# Mutating a nanobody against a Bacillus thioredoxin family protein

The target is a thioredoxin family protein from Bacillus sp. 165: MCLLFVKSINCGVCDVVLEKTIGLLQEYPMIKSMLVPMDTVPQVAAEYLVFTAPALLFFVGGKEVSRHARFIKFEDLEREFHNWKELTE

The starting nanobody, numbered sequentially rather than by an antibody scheme: QVQLVESGGRLVQTGGSLRLSCAASGDISRMDAAGWFRQAPGKEREFVAAINWGDGTTYYADSVAGRFTISRDNAKNTVALQMNSLKPEDTAIYYCAAVFQGSSSGYRTYWGQGTQVTVSS

Predicted complex (target, then binder):
Amino acid sequence: MCLLFVKSINCGVCDVVLEKTIGLLQEYPMIKSMLVPMDTVPQVAAEYLVFTAPALLFFVGGKEVSRHARFIKFEDLEREFHNWKELTE
Amino acid sequence: QVQLVESGGRLVQTGGSLRLSCAASGDISRMDAAGWFRQAPGKEREFVAAINWGDGTTYYADSVAGRFTISRDNAKNTVALQMNSLKPEDTAIYYCAAVFQGSSSGYRTYWGQGTQVTVSS
């Protein structure tokens, strides 16, 4: 399971969301994460159809199963992580 | 909910041209992005082209750059792929994908059912 975190360089909201995401991921060590700085690698972000930051893209078995952006609800994200953990274990 | 329908896939000769179209229908919210992906038999699905719906900026895979053009029609919520100088390596099922700004639960990505493009030598 993999989580892509897409951020802009000069984005204070991105930094707050990233801190919360790191905290949540400590409870889910089976989820690997990657940071995608869209200002420096816009081609990579475009390949995932991401033009808004911050964005979180969740992958299971190499397939995108969800994405969250703009109004990210961490309660919903945690429920999703828990559900997929149970399905894969 | 949203539905995406691709059209225009067919058999063409090497060096030929083809235009694919993707129409969005249903409960249309705000589109953020659209793109084309393709999958050849026995291969993983790969990126072809994307368009930022807000500012119209386009992106292409290296394998199609200079030969393919993605475009949009905001009034009709359609995205097109003009494919020129086609090669047998372009043979695949082509999928349209679009990202819509959803309600309070986040963004949603929708996929079409695909359209077959076959390039004969």

All the structures and binding changes here come from computation, not from experiment.

## 1. Y59R

The starting nanobody is the first reference. Its Tyr59, in CDR2, rests against target Pro42, Ala46 and Phe51. With arginine there, predicted binding is essentially unchanged, so the reference stays. Arg59 keeps Pro42 and Ala46 but loses Phe51, which binder Ala50 and Thr57 now pack against, perhaps compensating.

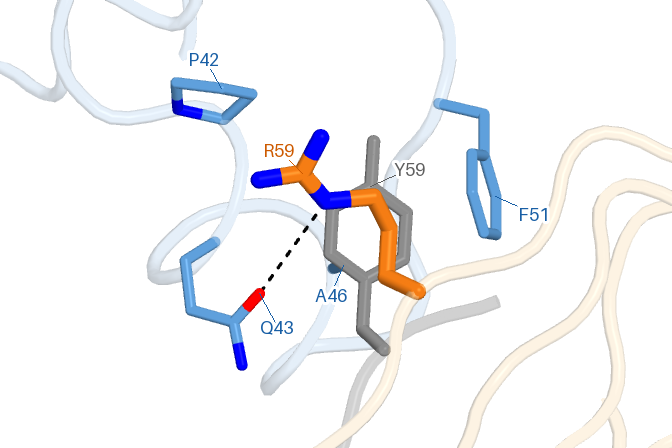
Y59R beside target Pro42, Gln43, Ala46 and Phe51, with the old side chain gray, the new one orange and target residues blue. Throughout, dashed lines are the polar contacts of just the one model drawn; only those that persist from model to model count as bonds in the text.

## 2. I51V + Y59I + T109S

Binder Ile51 only grazes target Phe51, Tyr59 covers the Pro42 patch, and Thr109 in CDR3 hydrogen-bonds to target Glu64 and Arg67. This variant ranks lower. Ile59 retains the tyrosine's contacts and adds target Gln43, but Ser109 loses its hydrogen bonds, as does binder Gln101 with target Arg70. Weaker CDR3 anchoring could be responsible, though no mutation is isolated.

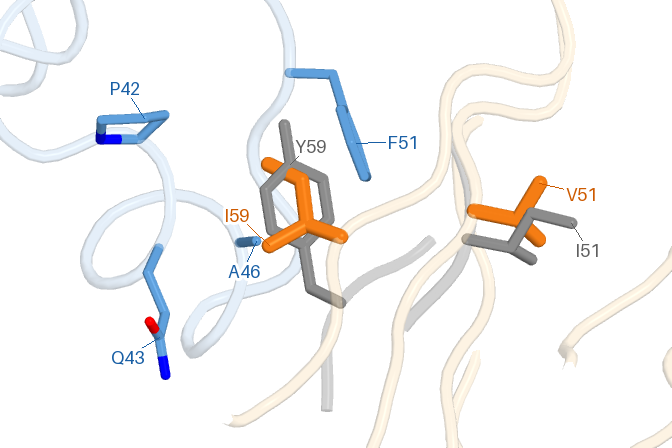
Y59I and I51V with target Pro42, Gln43, Ala46 and Phe51.

## 3. S104Q + Y107M + T109E

All three mutations fall in CDR3, where Ser104 brushes target Lys73, Tyr107 lies against target Arg67, Ala69 and Arg70, and Thr109 bonds to target Glu64 and Arg67. Predicted binding is greatly reduced, and no reliable complex emerges. Removing the ring and putting an acid near Glu64 are both plausible causes.

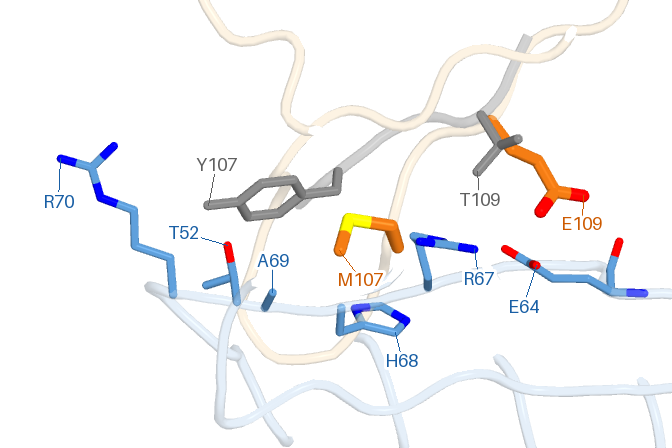
Y107M and T109E on the reference pose, with target Glu64, Arg67, Ala69 and Arg70.

## 4. T109D

Here only binder Thr109 changes, swapping the hydroxyl that serves target Glu64 and Arg67 for a carboxylate. The result is a much poorer predicted binder, whose placement is uncertain. Aspartate might pair with Arg67, but it would also face the negative Glu64. Repulsion, or the cost of partly burying a charge, probably dominates.

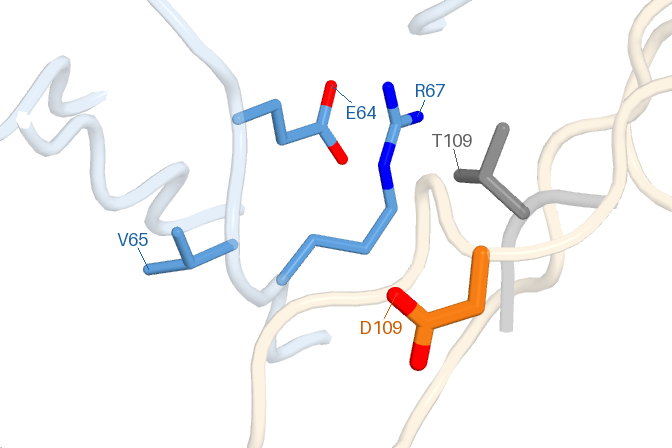
T109D on the reference pose, with target Glu64, Val65 and Arg67.

## 5. A50I + Q101E + S105L

Ala50 in CDR2 lightly touches target Ala46, Leu49 and Phe51. In CDR3, Gln101 hydrogen-bonds to target Arg70 and Ser105 skims target His68. Together these mutations are expected to hurt badly, and the model cannot place the nanobody with confidence. Glutamate near Arg70 looks reasonable, so crowding by the enlarged residues 50 and 105 is one guess.

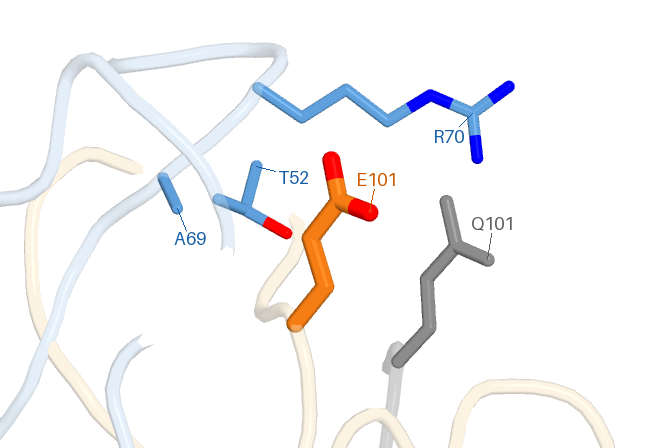
Q101E on the reference pose, with target Thr52, Ala69 and Arg70.

## 6. A33K + N52L + Y107I

Ala33 in CDR1 packs against target Leu49 and Phe51, Asn52 in CDR2 also meets Phe51, and Tyr107 spans target Arg67, Ala69 and Arg70. The variant ranks far lower, with no dependable structure. A long, charged lysine seems ill suited to the hydrophobic spot that alanine fills, although the other mutations may contribute.

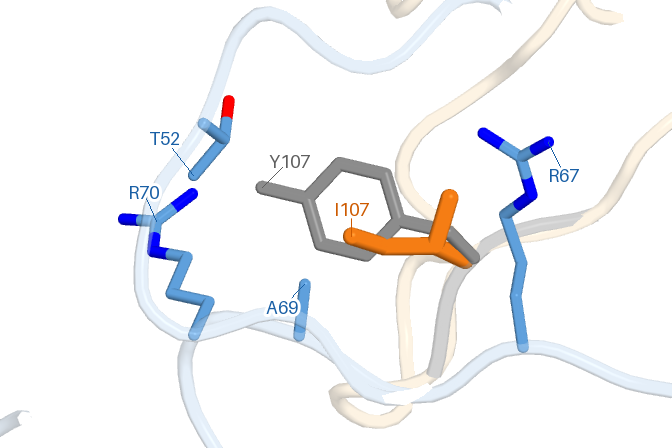
Y107I on the reference pose, with target Thr52, Arg67, Ala69 and Arg70.

## 7. A34K + G35A + V99F

Ala34 and Gly35 in CDR1 make marginal contact with target Leu49, while Val99 in CDR3 packs against both Leu49 and target Arg67. Predicted binding drops sharply and the binding geometry is unresolved. Every mutation adds bulk around Leu49, which may overfill the space that receives it or disturb the nanobody's own fold.

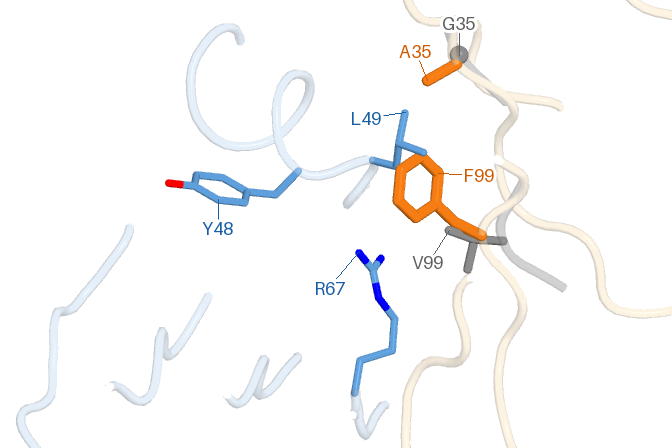
V99F and G35A on the reference pose, with target Tyr48, Leu49 and Arg67.

## 8. Y59Q

Glutamine replaces the binder ring that touches target Pro42, Ala46 and Phe51. The variant ranks about level with the reference, which is kept. As with arginine, Pro42 and Ala46 stay covered, binder Ala50 and Thr57 take up Phe51, and binder Gln101 and Tyr107 let go of target Arg70. Position 59 apparently does not need an aromatic residue.

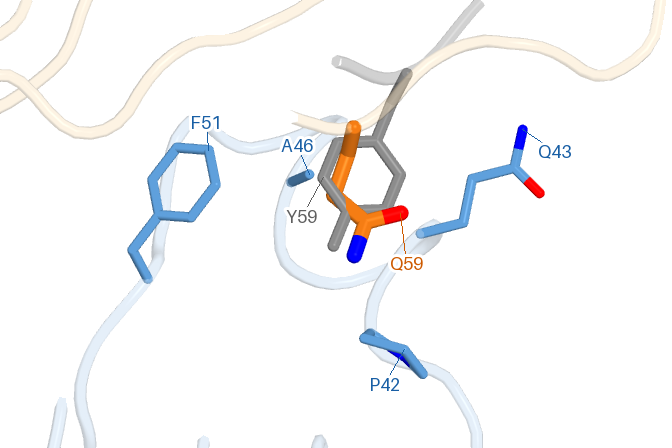
Y59Q with target Pro42, Gln43, Ala46 and Phe51.

## 9. A50N + Y59H + Y107D

Binder Ala50 sits at the edge of target Leu49 and Phe51, Tyr59 on the Pro42 patch, and Tyr107 along target Arg67, Ala69 and Arg70. This combination is a far poorer predicted binder and yields no trustworthy pose. Since position 59 tolerates other polar residues, suspicion falls on the polar Asn50 and on Asp107, which offers charge but little packing surface.

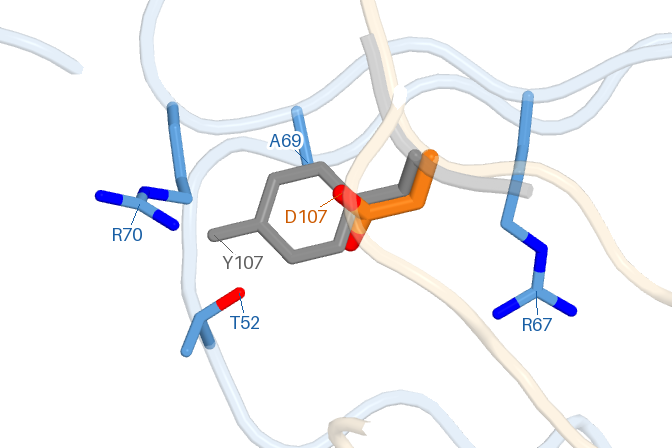
Y107D with target Thr52, Arg67, Ala69 and Arg70.

## 10. S104D

Binder Ser104 makes only glancing contact with target Lys73, and this mutation gives it a negative charge. Predicted binding hardly moves, and serine is retained. Asp104 forms neither a salt bridge nor any other steady target contact, and binder Thr109 loses its bond to target Glu64. Nearby opposite charges need not pair, particularly when water can surround both.

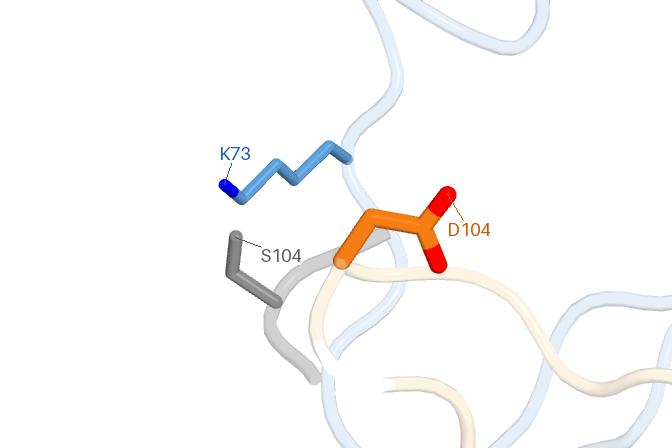
S104D with target Lys73.

## 11. G35L + S105D + T109S

Binder Gly35 and Ser105 lie just within reach of target Leu49 and His68, respectively, and Thr109 bonds to target Glu64 and Arg67. The variant falls far down the ranking, with no settled orientation. Ser109 appeared in the milder loss of variant 2, so the additional damage may come from Asp105 or from forcing leucine into a glycine's space.

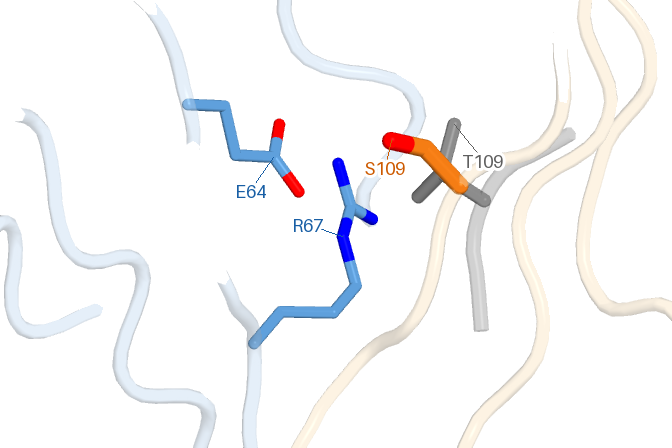
T109S on the reference pose, with target Glu64 and Arg67.

## 12. N52E + Y59I + Y107V

Binder Asn52 and Tyr59 share target Phe51, and Tyr107 reaches across target Arg67, Ala69 and Arg70. Predicted binding is strongly reduced. Glu52 and Ile59 still contact Phe51, and binder Asp32 even gains a salt bridge to Arg70. However, Val107 reaches only Arg67, and binder Thr109 releases target Glu64. Thinner CDR3 packing, or an acid against Phe51, may outweigh the new charge pair.

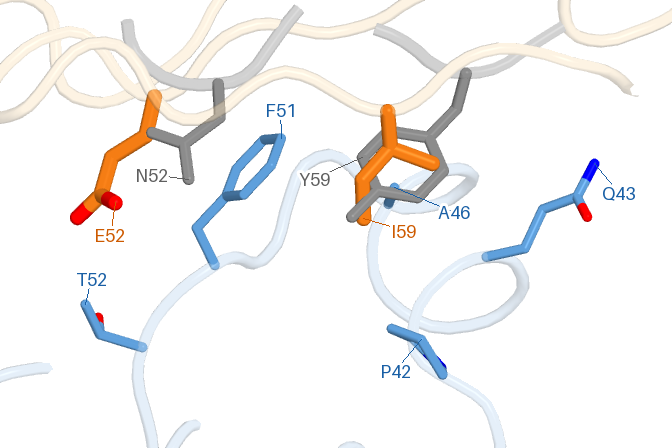
Y59I and N52E with target Pro42, Gln43, Ala46 and Phe51.

## 13. G35V + N52L + Y107G

These mutations replace binder Gly35 near target Leu49, Asn52 on target Phe51, and Tyr107 on target Arg67, Ala69 and Arg70. They are expected to hurt severely, and no convincing complex is found. Glycine at 107 removes the side chain and probably loosens CDR3, while valine at 35 may crowd Leu49.

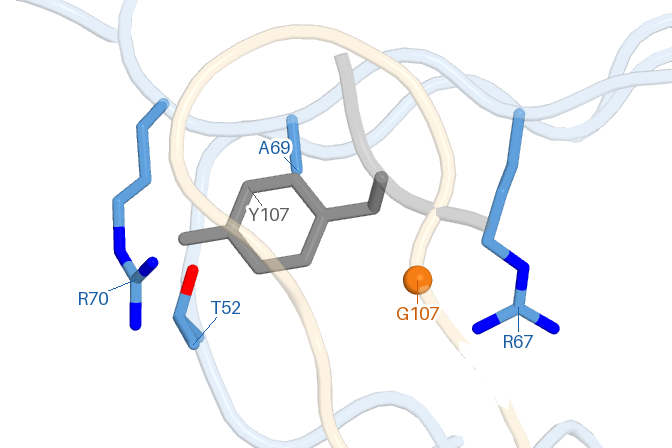
Y107G with target Thr52, Arg67, Ala69 and Arg70.

## 14. N52L + Y59M + S105H

Binder Asn52 and Tyr59 both contact target Phe51, and Ser105 lies close to target His68. The variant ranks much lower, and its docking is unreliable. Leucine and methionine would seem natural partners for phenylalanine, so shape may matter more than hydrophobicity here. Every variant with Leu52 so far has fared badly, but always alongside other mutations.

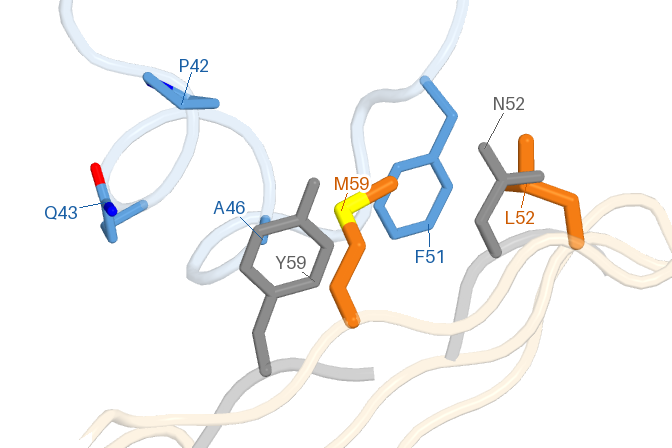
Y59M and N52L with target Pro42, Gln43, Ala46 and Phe51.

## 15. N52S + G102E + T109M

Binder Asn52 packs against target Phe51, Gly102 in CDR3 has no lasting target contact, and Thr109 hydrogen-bonds to target Glu64 and Arg67. This variant is a better predicted binder and becomes the reference, carrying all three mutations forward.

Ser52 keeps the Phe51 contact, and Glu102 has no steady partner on the target. Met109 gives up the threonine's hydrogen bonds and packs against target Leu49, while binder Ser105 gains a backbone-to-backbone hydrogen bond with target Ala69. Extra hydrophobic cover for Leu49 and a better seated CDR3 could explain the gain, but the individual contributions are unknown.

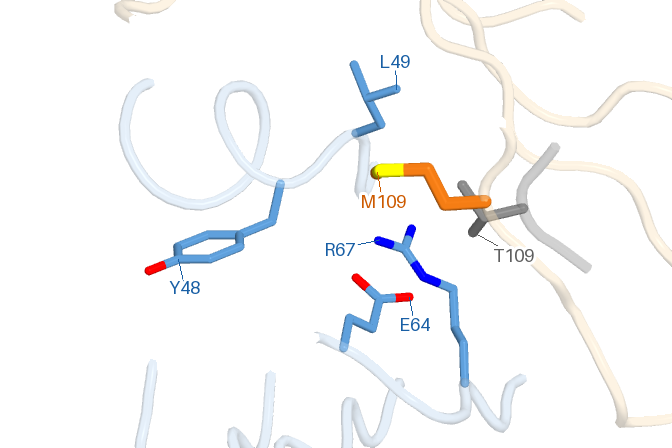
T109M with target Tyr48, Leu49, Glu64 and Arg67.

## 16. S52Y + S105V + Y107H

In the new reference, Ser52 touches target Phe51, and the backbones of Ser105 and Tyr107 bond to those of target Ala69 and Arg67. Tyr107 also packs against both residues. With these mutations, predicted binding is far weaker and the pose is undetermined. Backbone bonds depend on loop shape, which Val105 or His107 might upset, and Tyr52 may be too large.

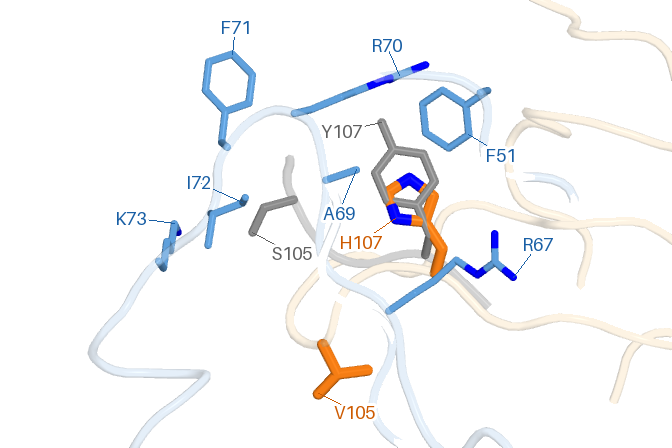
Y107H and S105V on the reference pose, with target Arg67, Ala69, Arg70 and Lys73.

## 17. A98S + S104G + Y107L

In the reference CDR3, Ala98 grazes target Leu49, Ser104 now hydrogen-bonds to target Lys73, and Tyr107 holds target Arg67 and Ala69. The variant is a poorer predicted binder. Leu107 preserves the backbone bond and packing and adds target His68, while Ser98 still only grazes Leu49. Gly104 loses Lys73, and binder Phe47 loses target Ala46. Those losses, or a floppier loop, may be the cost, so leucine itself cannot be judged.

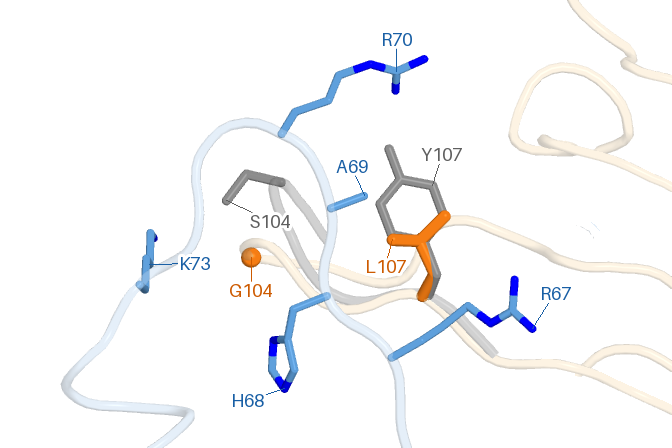
Y107L and S104G with target Arg67, His68, Ala69 and Lys73.

## 18. G106K

Gly106 in CDR3 has just a faint contact with target Arg67. With lysine there, predicted binding is improved, and the variant becomes the reference. Lys106 packs against target His68 and forms a salt bridge with target Glu80. Lysine seems to suit both, offering a hydrocarbon stem to the ring and a positive tip to the acid. As a lone mutation, it earns the credit.

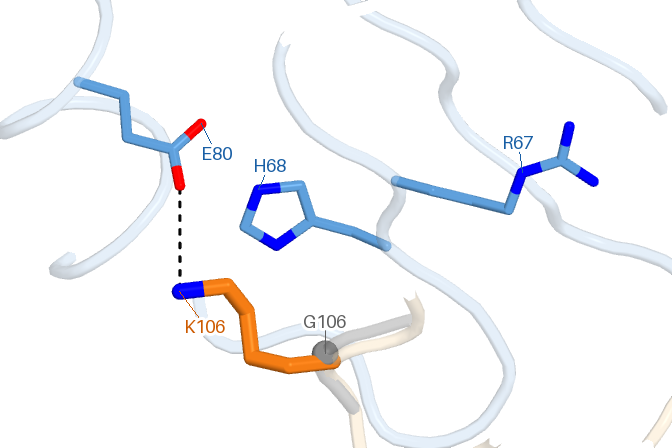
G106K with target Arg67, His68 and Glu80.

## The final design and what the target favors

The best design is variant 18, which carries N52S + G102E + G106K + T109M. It is a far better predicted binder than the starting nanobody, and its interface is modelled with confidence.

Final sequence: QVQLVESGGRLVQTGGSLRLSCAASGDISRMDAAGWFRQAPGKEREFVAAISWGDGTTYYADSVAGRFTISRDNAKNTVALQMNSLKPEDTAIYYCAAVFQESSSKYRMYWGQGTQVTVSS

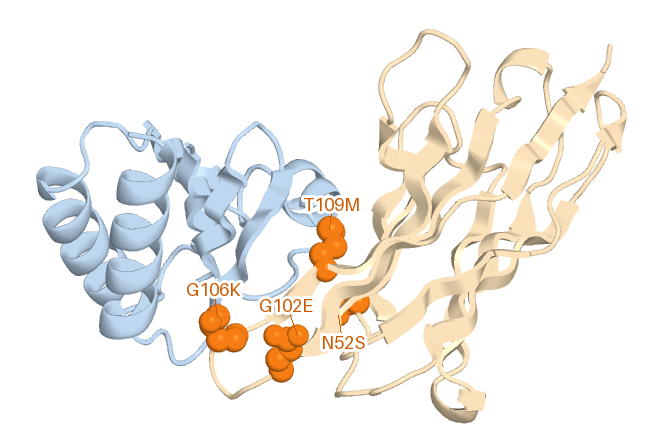
The final complex, with the target pale blue, the binder pale orange and the side chains that differ from the start as orange spheres.

The predictions favor snug, largely nonpolar cover for target Leu49 and Phe51. Binder Ala33, Phe37, Val99 and Met109 surround Leu49, while Ala33, Ala50, Ser52 and Tyr59 meet Phe51. Small residues look safest at binder positions 33 to 35, 50 and 52, although the evidence comes from combined mutations.

On the neighboring target helix, binder Phe47 packs against Ala46 and Glu47, and the backbone of binder Tyr60 bonds to Gln43. Binder position 59 is forgiving here, with arginine and glutamine each doing about as well as tyrosine.

Along target Arg67 to Ala69, the predictions favor a CDR3 that pairs backbone to backbone through Ser105 and Tyr107. Tyrosine remains the best supported choice at 107, since every variant replacing it ranks lower, though none tests it alone. Lysine at binder position 106 extends the interface to target His68 and Glu80.

The predictions argue against aspartate at binder position 109, near target Glu64, and more tentatively against extra bulk in the small positions around target Leu49 and Phe51. An added charge with no steady partner, as in S104D, brings no predicted gain by itself. Binder Arg30 also remains close to the like-charged target Arg70, a possible liability that no variant tests.